The starting design is an antibody Fv modeled against an MTH865 family protein from Euryarchaeota. All structures and binding effects described here are computed, and none has been tested by experiment.

Target: MGNIEEELREQFFEAFSPATYPISNQMDLVPTLPNGMSTRFESGDFSMTVIELSMRLSDKQDFPYETVEDLIEDLIDGMKEKGII

Starting design: VH: EVQLQESGPSLVKPSQTLSLTCSVTGDSSNILLWSWIRKFPGNKLEYMGYIYFDGETNYHPSLKSRISITRDTSKNQYYLQLNSVTTEDTATYYCASGDGGVWGAGTTVTVSS VL: DIVLTQSPATLSVTPGDSVSLSCRASQSVGDSLHWYQQKSHESPRLLIKYATTLVSGIPSRFSGSGSGTDFTLSINSVETEDFGMYFCQQDHNGKYTFGGGTKLEIK

This is the structural model for those sequences.
Amino acid sequence: MGNIEEELREQFFEAFSPATYPISNQMDLVPTLPNGMSTRFESGDFSMTVIELSMRLSDKQDFPYETVEDLIEDLIDGMKEKGII
Amino acid sequence: EVQLQESGPSLVKPSQTLSLTCSVTGDSSNILLWSWIRKFPGNKLEYMGYIYFDGETNYHPSLKSRISITRDTSKNQYYLQLNSVTTEDTATYYCASGDGGVWGAGTTVTVSS
Amino acid sequence: DIVLTQSPATLSVTPGDSVSLSCRASQSVGDSLHWYQQKSHESPRLLIKYATTLVSGIPSRFSGSGSGTDFTLSINSVETEDFGMYFCQQDHNGKYTFGGGTKLEIK
Repeated sequence: MGNIEEELREQFFEAFSPATYPISNQMDLVPTLPNGMSTRFESGDFSMTVIELSMRLSDKQDFPYETVEDLIEDLIDGMKEKGII
Repeated sequence: EVQLQESGPSLVKPSQTLSLTCSVTGDSSNILLWSWIRKFPGNKLEYMGYIYFDGETNYHPSLKSRISITRDTSKNQYYLQLNSVTTEDTATYYCASGDGGVWGAGTTVTVSS
Repeated sequence: DIVLTQSPATLSVTPGDSVSLSCRASQSVGDSLHWYQQKSHESPRLLIKYATTLVSGIPSRFSGSGSGTDFTLSINSVETEDFGMYFCQQDHNGKYTFGGGTKLEIK
């Protein structure tokens, strides 16, 4: 059960750590994604694309982000708040 | 507050290209993708396709050979082109934000000789 | 393609009745199912997002339920302004489709 969060944090780190920080919007992340906004994150029954996450969490992101860790923490917090994980 | 407005011809002849513009005003910085939808006579909706802020597009398979969605970011405008129209393309055309929260008023296009 | 089948096609009711509208997906869409209302001469209006979440500003008599393949929009005590078309729409995996619609009309 807690394994989903750990797996997603790893995937987010791999996907978003190559970006140049600070990032000021979602466009700064796209060049590093394997399939752009259609890049998919999966753990067990969880499966969502960047498009789906971006739309679901649009009110929970607070750009700019100074580090990949700050971005990931807000993503995870937003997902918990929305009941996605 | 975001507002969308469709513009273009109301009458197009068969075999021509239908070209529509969606003009966006207000703060659209949180809108990640932009959609074109049409409503046929008989109240059936068809999702035609979308363009994402990175330029990636996705089209309904039945339209893929005829449709093009593009954007001019400097004008905050989104464009629909539908080639080789027939009378079956007669519909009201809408642009909308991808989350479905904001829609234009729609523009009715008749395809007729 | 994921096909959304809405039933009934037409629902005739008297104001004050409570009703349920069905949307069935041809394969699982998780909770990526949304409900729209479209009145005559108006643009579609989003009512429910992600199966169950009521959109801000939509009256609480509207509610959504279901997940996977079977979804329901419920209207508790229909009001005269509620008559019109209702559509479900899914966006699972970034693929967008609409159901065929249910017409809610006055009896």

Numbering runs sequentially along each chain. Binder residues are labeled VH or VL; all others belong to the target.

VH covers a largely nonpolar surface. VH Leu32 lies against Gln26 and Ser54, VH Leu33 against Met55, and VH Tyr52 against Met37 and Ile51. VH Phe53 spans Gln26, Met27, Val30 and Met37, while VH Glu56 hydrogen-bonds to Ser38. VL meets charged residues: VL Asp31 forms a salt bridge with Arg56, VL Tyr50 rests against that same arginine, and VL Asn93 hydrogen-bonds to Arg40 and Glu52.

## Trial 1: VH Y52L/G101E

The predicted effect of VH Y52L/G101E is stronger binding. In CDR-H2, leucine keeps the tyrosine's contacts with Met37 and Ile51, and its smaller, nonpolar side chain may fit them more comfortably. Neither residue at VH 101, in CDR-H3, makes steady contact. The two contributions cannot be separated, and both mutations are carried forward.

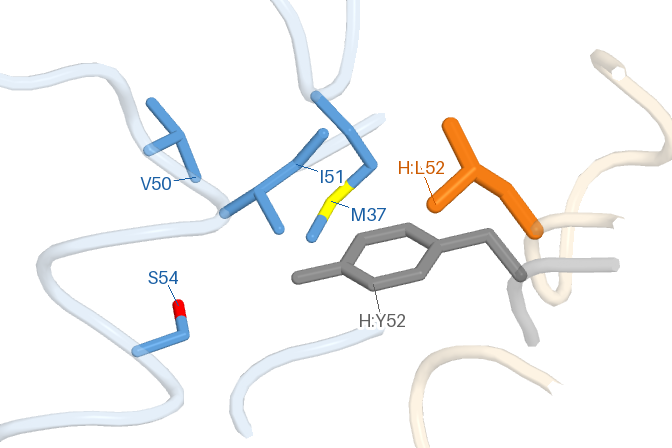
VH Y52L beside Met37, Val50, Ile51 and Ser54, with the old side chain gray, the new one orange and target residues blue. Here and below, any dashes link polar atoms that lie close in one sampled model; the text follows the consensus of the predictions, so the two can differ.

## Trial 2: VL G94L

Under VL G94L, predicted binding is better. The CDR-L3 glycine only grazes Glu52, whereas leucine lies against both Ile51 and Glu52, probably burying more of this helix. VH Phe53 also picks up contact with Gln26. The mutation is kept.

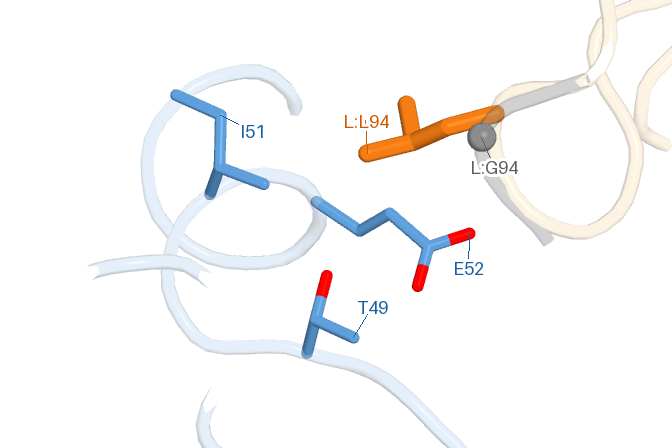
VL G94L beside Thr49, Ile51 and Glu52.

## Trial 3: VH F53Y/E56N

The VH F53Y/E56N variant is predicted to bind about as tightly as the best design so far. In CDR-H2, tyrosine keeps Met27 and Met37 and trades Gln26 for Val30, while asparagine gives up a marginal contact with Ser38. VH Leu32 exchanges Ser54 and Met55 for Met27 and Met37. These trades may cancel out, and neither mutation is kept.

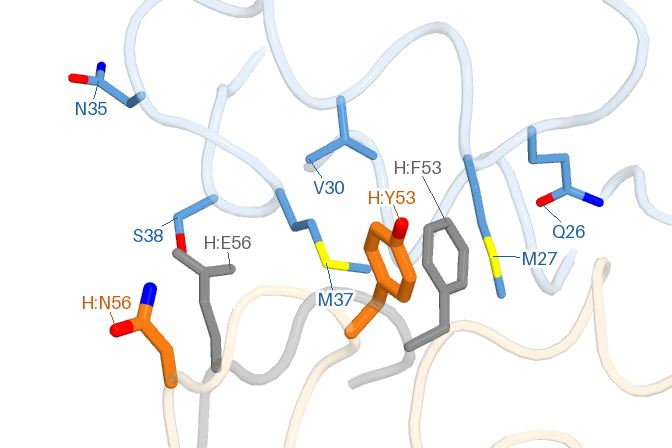
VH F53Y/E56N with Gln26, Met27, Val30, Met37 and Ser38.

## Trial 4: VH F53K/VL H92L

Given VH F53K/VL H92L, the binder is expected to bind much as before. Lysine loses Gln26 but still reaches Met27 and Met37, plausibly through its hydrocarbon stem, and VH Leu32 loses Met55. VL 92, in CDR-L3, has no lasting contact as either histidine or leucine. The pair is set aside.

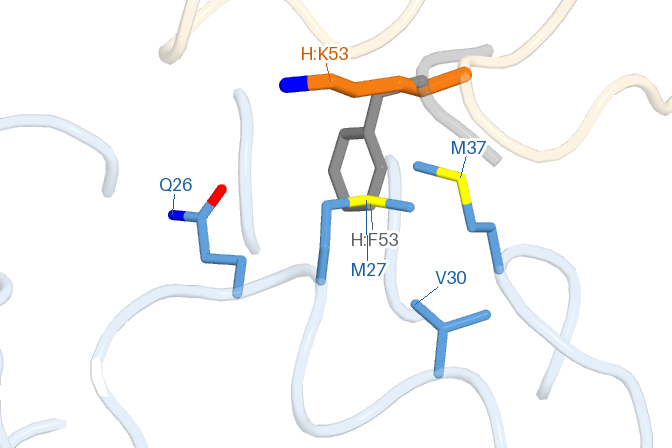
VH F53K with Gln26, Met27, Val30 and Met37.

## Trial 5: VH F53K

VH F53K alone is predicted to make binding neither stronger nor weaker. Lysine again keeps both methionines, although VH Leu32 loses Met55 and VH Leu52 loses Ile51. An aromatic ring thus seems dispensable here, and VL H92L probably mattered little in the previous trial. The phenylalanine stays.

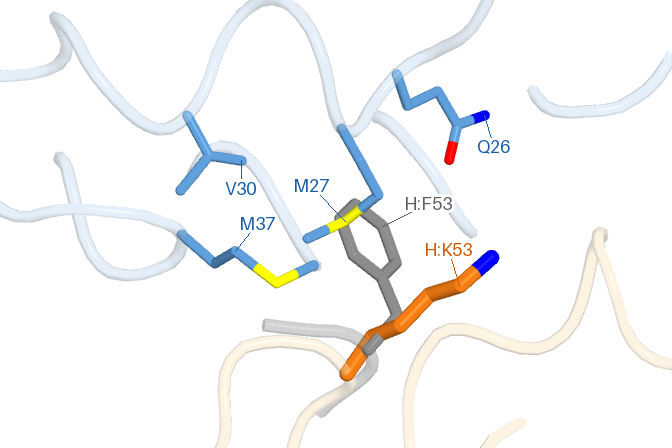
VH F53K beside Gln26, Met27, Val30 and Met37.

## Trial 6: VH L33F/VL L94K

Under VH L33F/VL L94K, modeled binding is worse. The CDR-H1 phenylalanine reaches Ile51 as well as Met55, but the lysine leaves Ile51 and Glu52 and only brushes Ser38. The binder shifts, and VH Leu32 loses Ile51, Ser54 and Met55 while gaining Met37. Either the ring's bulk or the lost leucine packing could be responsible.

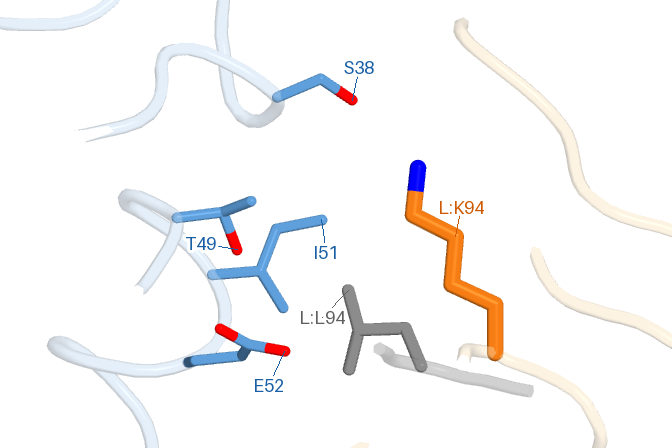
VL L94K with Ser38, Thr49, Ile51 and Glu52.

## Trial 7: VL D31A

The VL D31A variant is expected to bind less tightly than the best design so far. Alanine removes the CDR-L1 salt bridge and scarcely reaches Arg56. Across the interface, VH Leu32 loses Ser54 and Met55, and VH Leu33 loses Met55. The charge pair may therefore help seat both chains on this helix.

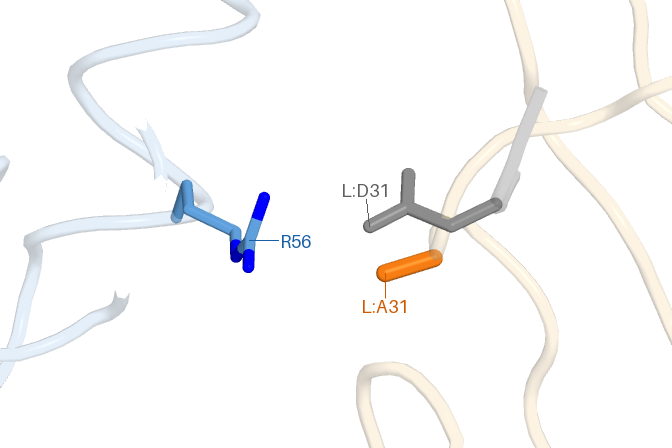
VL D31A beside Arg56.

## Trial 8: VL Y50V

If the binder is given VL Y50V, it is predicted to bind worse. Valine in CDR-L2 still touches Arg56, but lacks the aromatic face that can lie along an arginine's flat, charged tip. VH Leu32 and VH Leu33 also leave Met55 and pick up other contacts. Merely touching Arg56 appears insufficient.

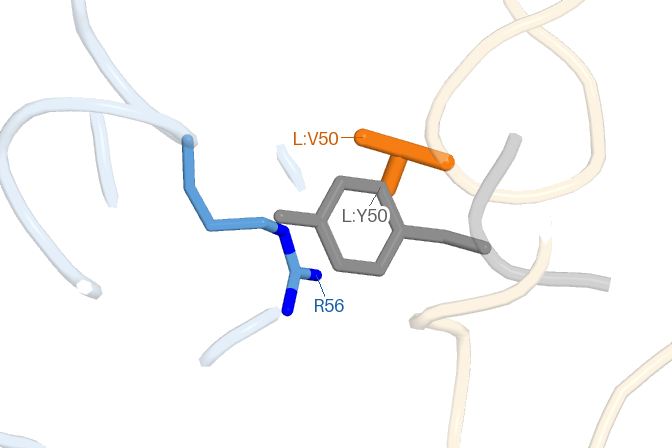
VL Y50V beside Arg56.

## Trial 9: VH L52F

The computed effect of VH L52F is weaker binding. In the best design so far, leucine touches only Ile51, while phenylalanine reaches Met37 too, so the contacts do not explain the loss. Together with the first trial, this suggests that the site suits leucine's shape better than a ring.

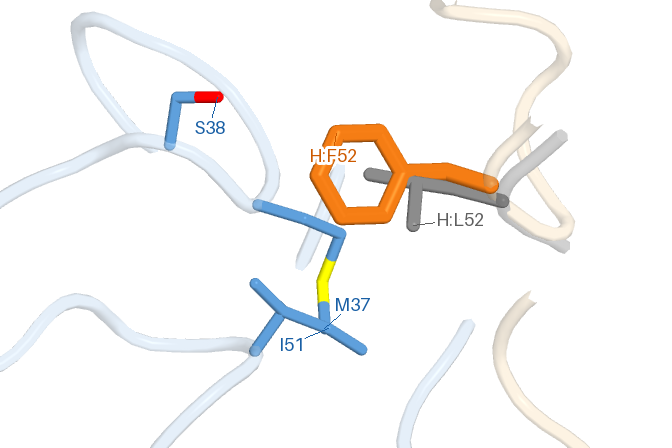
VH L52F with Met37, Ser38 and Ile51.

## Trial 10: VL D31N

Under VL D31N, predicted binding is worse. Asparagine is about the size of aspartate but neutral, and the salt bridge to Arg56 fades to a glancing contact. With the other contacts unchanged, this points to the negative charge as the useful feature.

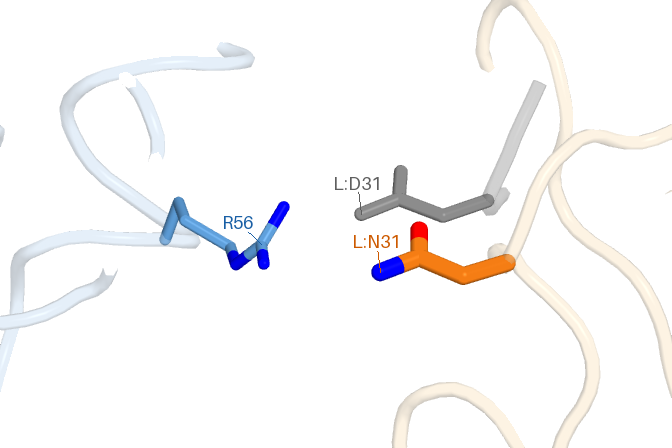
VL D31N beside Arg56.

## Trial 11: VH L52N/VL Y96Q

The complex with the VH L52N/VL Y96Q variant is modeled as less tight than with the best design so far. Asparagine touches Met37 instead of Ile51, and the CDR-L3 glutamine loses the tyrosine's faint contact with Met55. VH Leu32 also loses Ile51 and Met55, though VH Asp54 gains a hydrogen bond to the Met37 backbone. Polar side chains probably suit this greasy patch poorly, but neither mutation can be singled out.

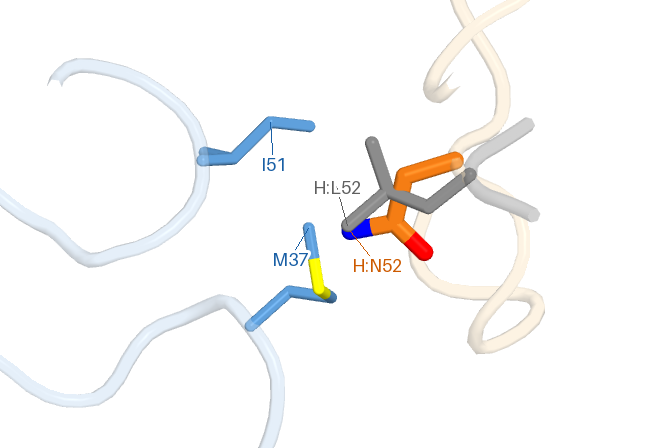
VH L52N with Met37 and Ile51.

## Trial 12: VH L33M

Given VH L33M, the binder is expected to bind better. Leucine and methionine both rest against Met55, so no new partner accounts for the gain. The unbranched, flexible methionine may simply mold to it more closely. This mutation joins those carried forward.

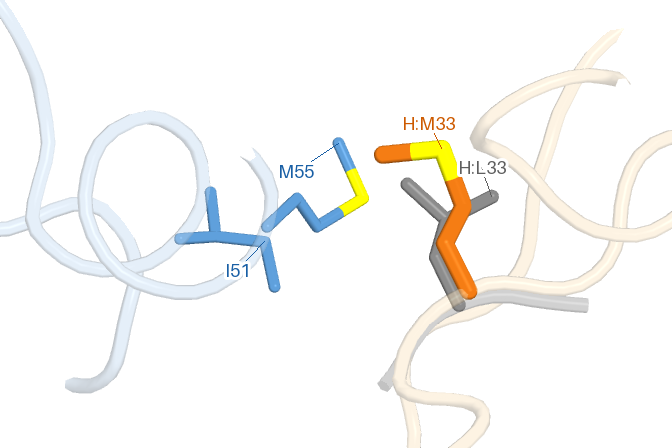
VH L33M with Ile51 and Met55.

## Trial 13: VH M33Y/VL L94Y

The predicted effect of VH M33Y/VL L94Y is far weaker binding. Beforehand, VH Met33 contacts Met55 and VL Leu94 contacts Glu52. Afterward, the binder cannot be placed reliably, so there are no new contacts to interpret. Crowding of the helix by one or both rings is only a possibility.

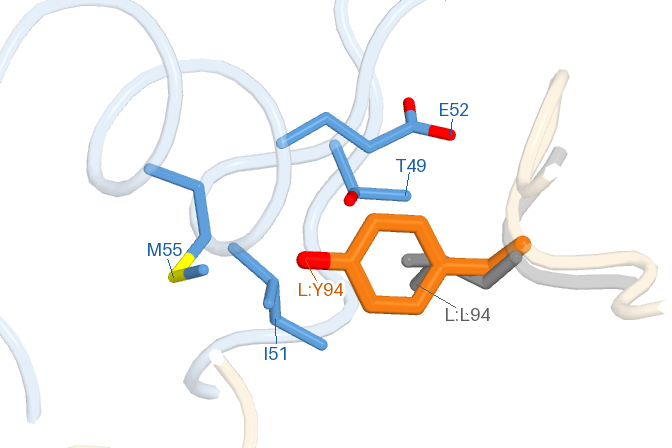
VL L94Y with Thr49, Ile51, Glu52 and Met55.

## Trial 14: VL Y50E

Under VL Y50E, computed binding is much worse. Glutamate stays against Arg56 and forms salt bridges with it and Lys82. However, VL Asp31 loses its own bridge to Arg56, VH Leu32 loses Met55, and VH Phe53 loses Gln26. The two acids may compete for one arginine, with the new charge pairs failing to repay the loss of the ring and the original bridge.

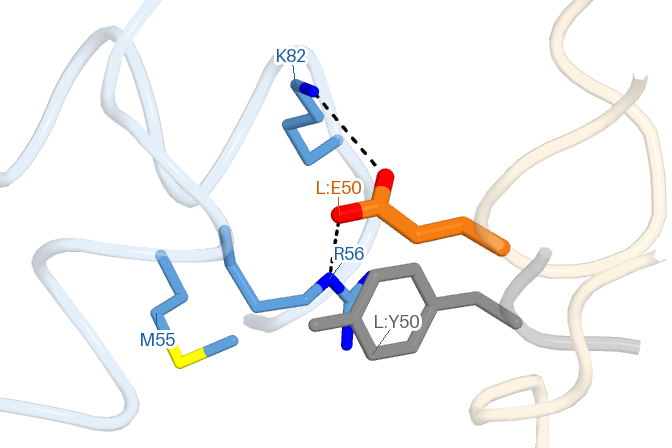
VL Y50E with Met55, Arg56 and Lys82.

## Trial 15: VH L32Y

The VH L32Y variant is predicted to bind less tightly than the best design so far. This CDR-H1 leucine now touches Gln26, Ile51, Ser54 and Met55, and tyrosine keeps all but Met55. VH Asp54 gains a hydrogen bond to the Met37 backbone, which apparently does not make up for the altered packing.

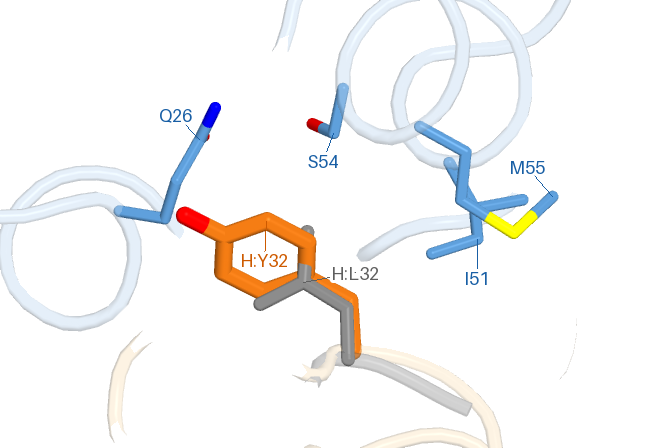
VH L32Y among Gln26, Ile51, Ser54 and Met55.

## Trial 16: VL D31G

If the binder is given VL D31G, it is expected to bind worse. Glycine has no side chain to offer Arg56, and the salt bridge disappears. As with alanine, VH Leu32 loses Ser54 and Met55, although here VL Leu94 gains Ile51. The missing charge is again the simplest explanation.

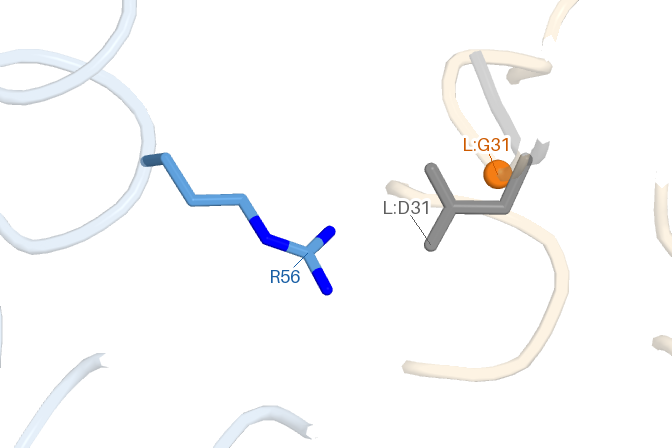
VL D31G beside Arg56.

## Trial 17: VH F53M/VL D31E

The expected effect of VH F53M/VL D31E is much weaker binding. Glutamate preserves the Arg56 salt bridge, but methionine keeps only Met27, giving up Gln26, Val30 and Met37. VL Asn93 loses its hydrogen bond to Arg40, and VH Leu32 loses Met55. The reduced packing, a displacement by the longer acid, or both could be the cause.

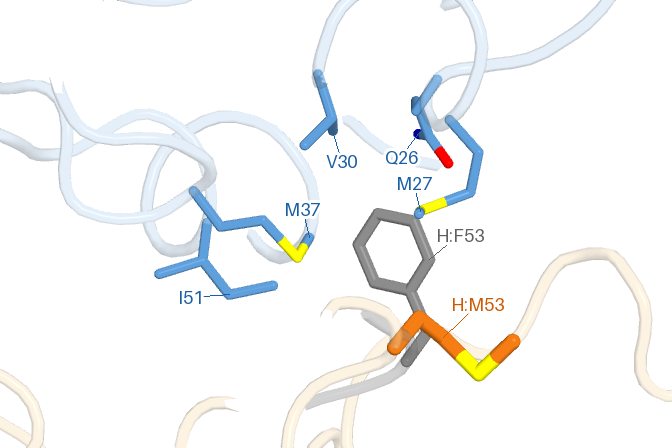
VH F53M with Gln26, Met27, Val30, Met37 and Ile51.

## Trial 18: VL Y50R

Under VL Y50R, predicted binding is far worse. Arginine still touches Arg56, but puts a positive charge close to both Arg56 and Lys82, where repulsion is likely. VH Leu32 loses Ser54 and Met55, and VH Phe53 loses Gln26, while VH gains contacts around Met37.

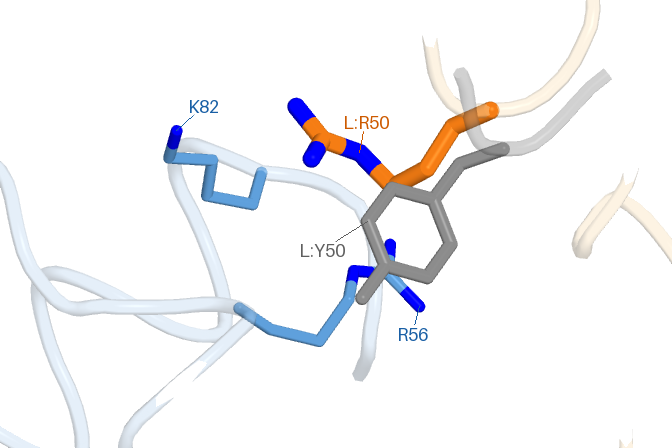
VL Y50R with Arg56 and Lys82.

## The resulting design

The best design overall comes from trial 12 and combines VH L33M/Y52L/G101E with VL G94L. It is predicted to bind far better than the starting design, and its interface is modeled with confidence.

Final design: VH: EVQLQESGPSLVKPSQTLSLTCSVTGDSSNILMWSWIRKFPGNKLEYMGYILFDGETNYHPSLKSRISITRDTSKNQYYLQLNSVTTEDTATYYCASGDGEVWGAGTTVTVSS VL: DIVLTQSPATLSVTPGDSVSLSCRASQSVGDSLHWYQQKSHESPRLLIKYATTLVSGIPSRFSGSGSGTDFTLSINSVETEDFGMYFCQQDHNLKYTFGGGTKLEIK

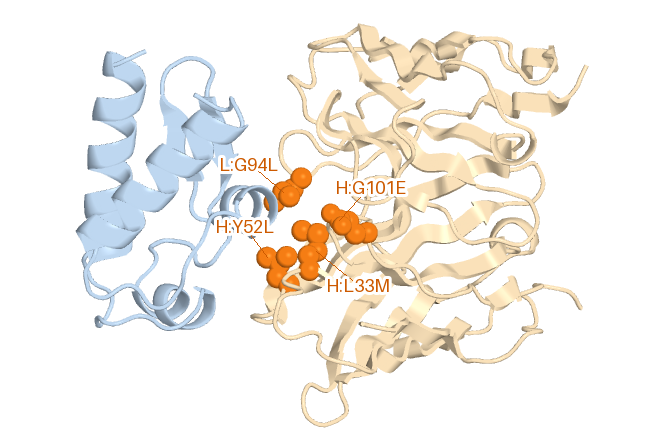
The whole final complex, with the target pale blue, the binder pale orange and side chains that differ from the start as orange spheres.

## What this target wants

The predictions favor medium-sized nonpolar side chains along the helix from Ile51 to Met55: leucine at VH 32, VH 52 and VL 94, and methionine at VH 33. Every trial that introduces a ring at these positions lowers predicted binding, though only VH 32 and VH 52 receive one in isolation. Contact between VH Leu32 and Met55 is often lost in variants predicted to be weaker, but also in neutral ones, so it cannot predict an outcome alone.

At Arg56, the models favor aspartate at VL 31 for the salt bridge and tyrosine at VL 50 for packing. Hydrogen bonds from VL Asn93 to Arg40, and from VH Glu56 to Ser38 and the Met37 backbone, complete the polar contacts. VH 53 is more permissive, accepting phenylalanine, lysine or, alongside VH E56N, tyrosine, each of which reaches both Met27 and Met37.

The predictions argue against adding bulky or polar residues to the nonpolar patch, neutralizing VL Asp31, and replacing VL Tyr50 with a small side chain or, above all, a charge of either sign.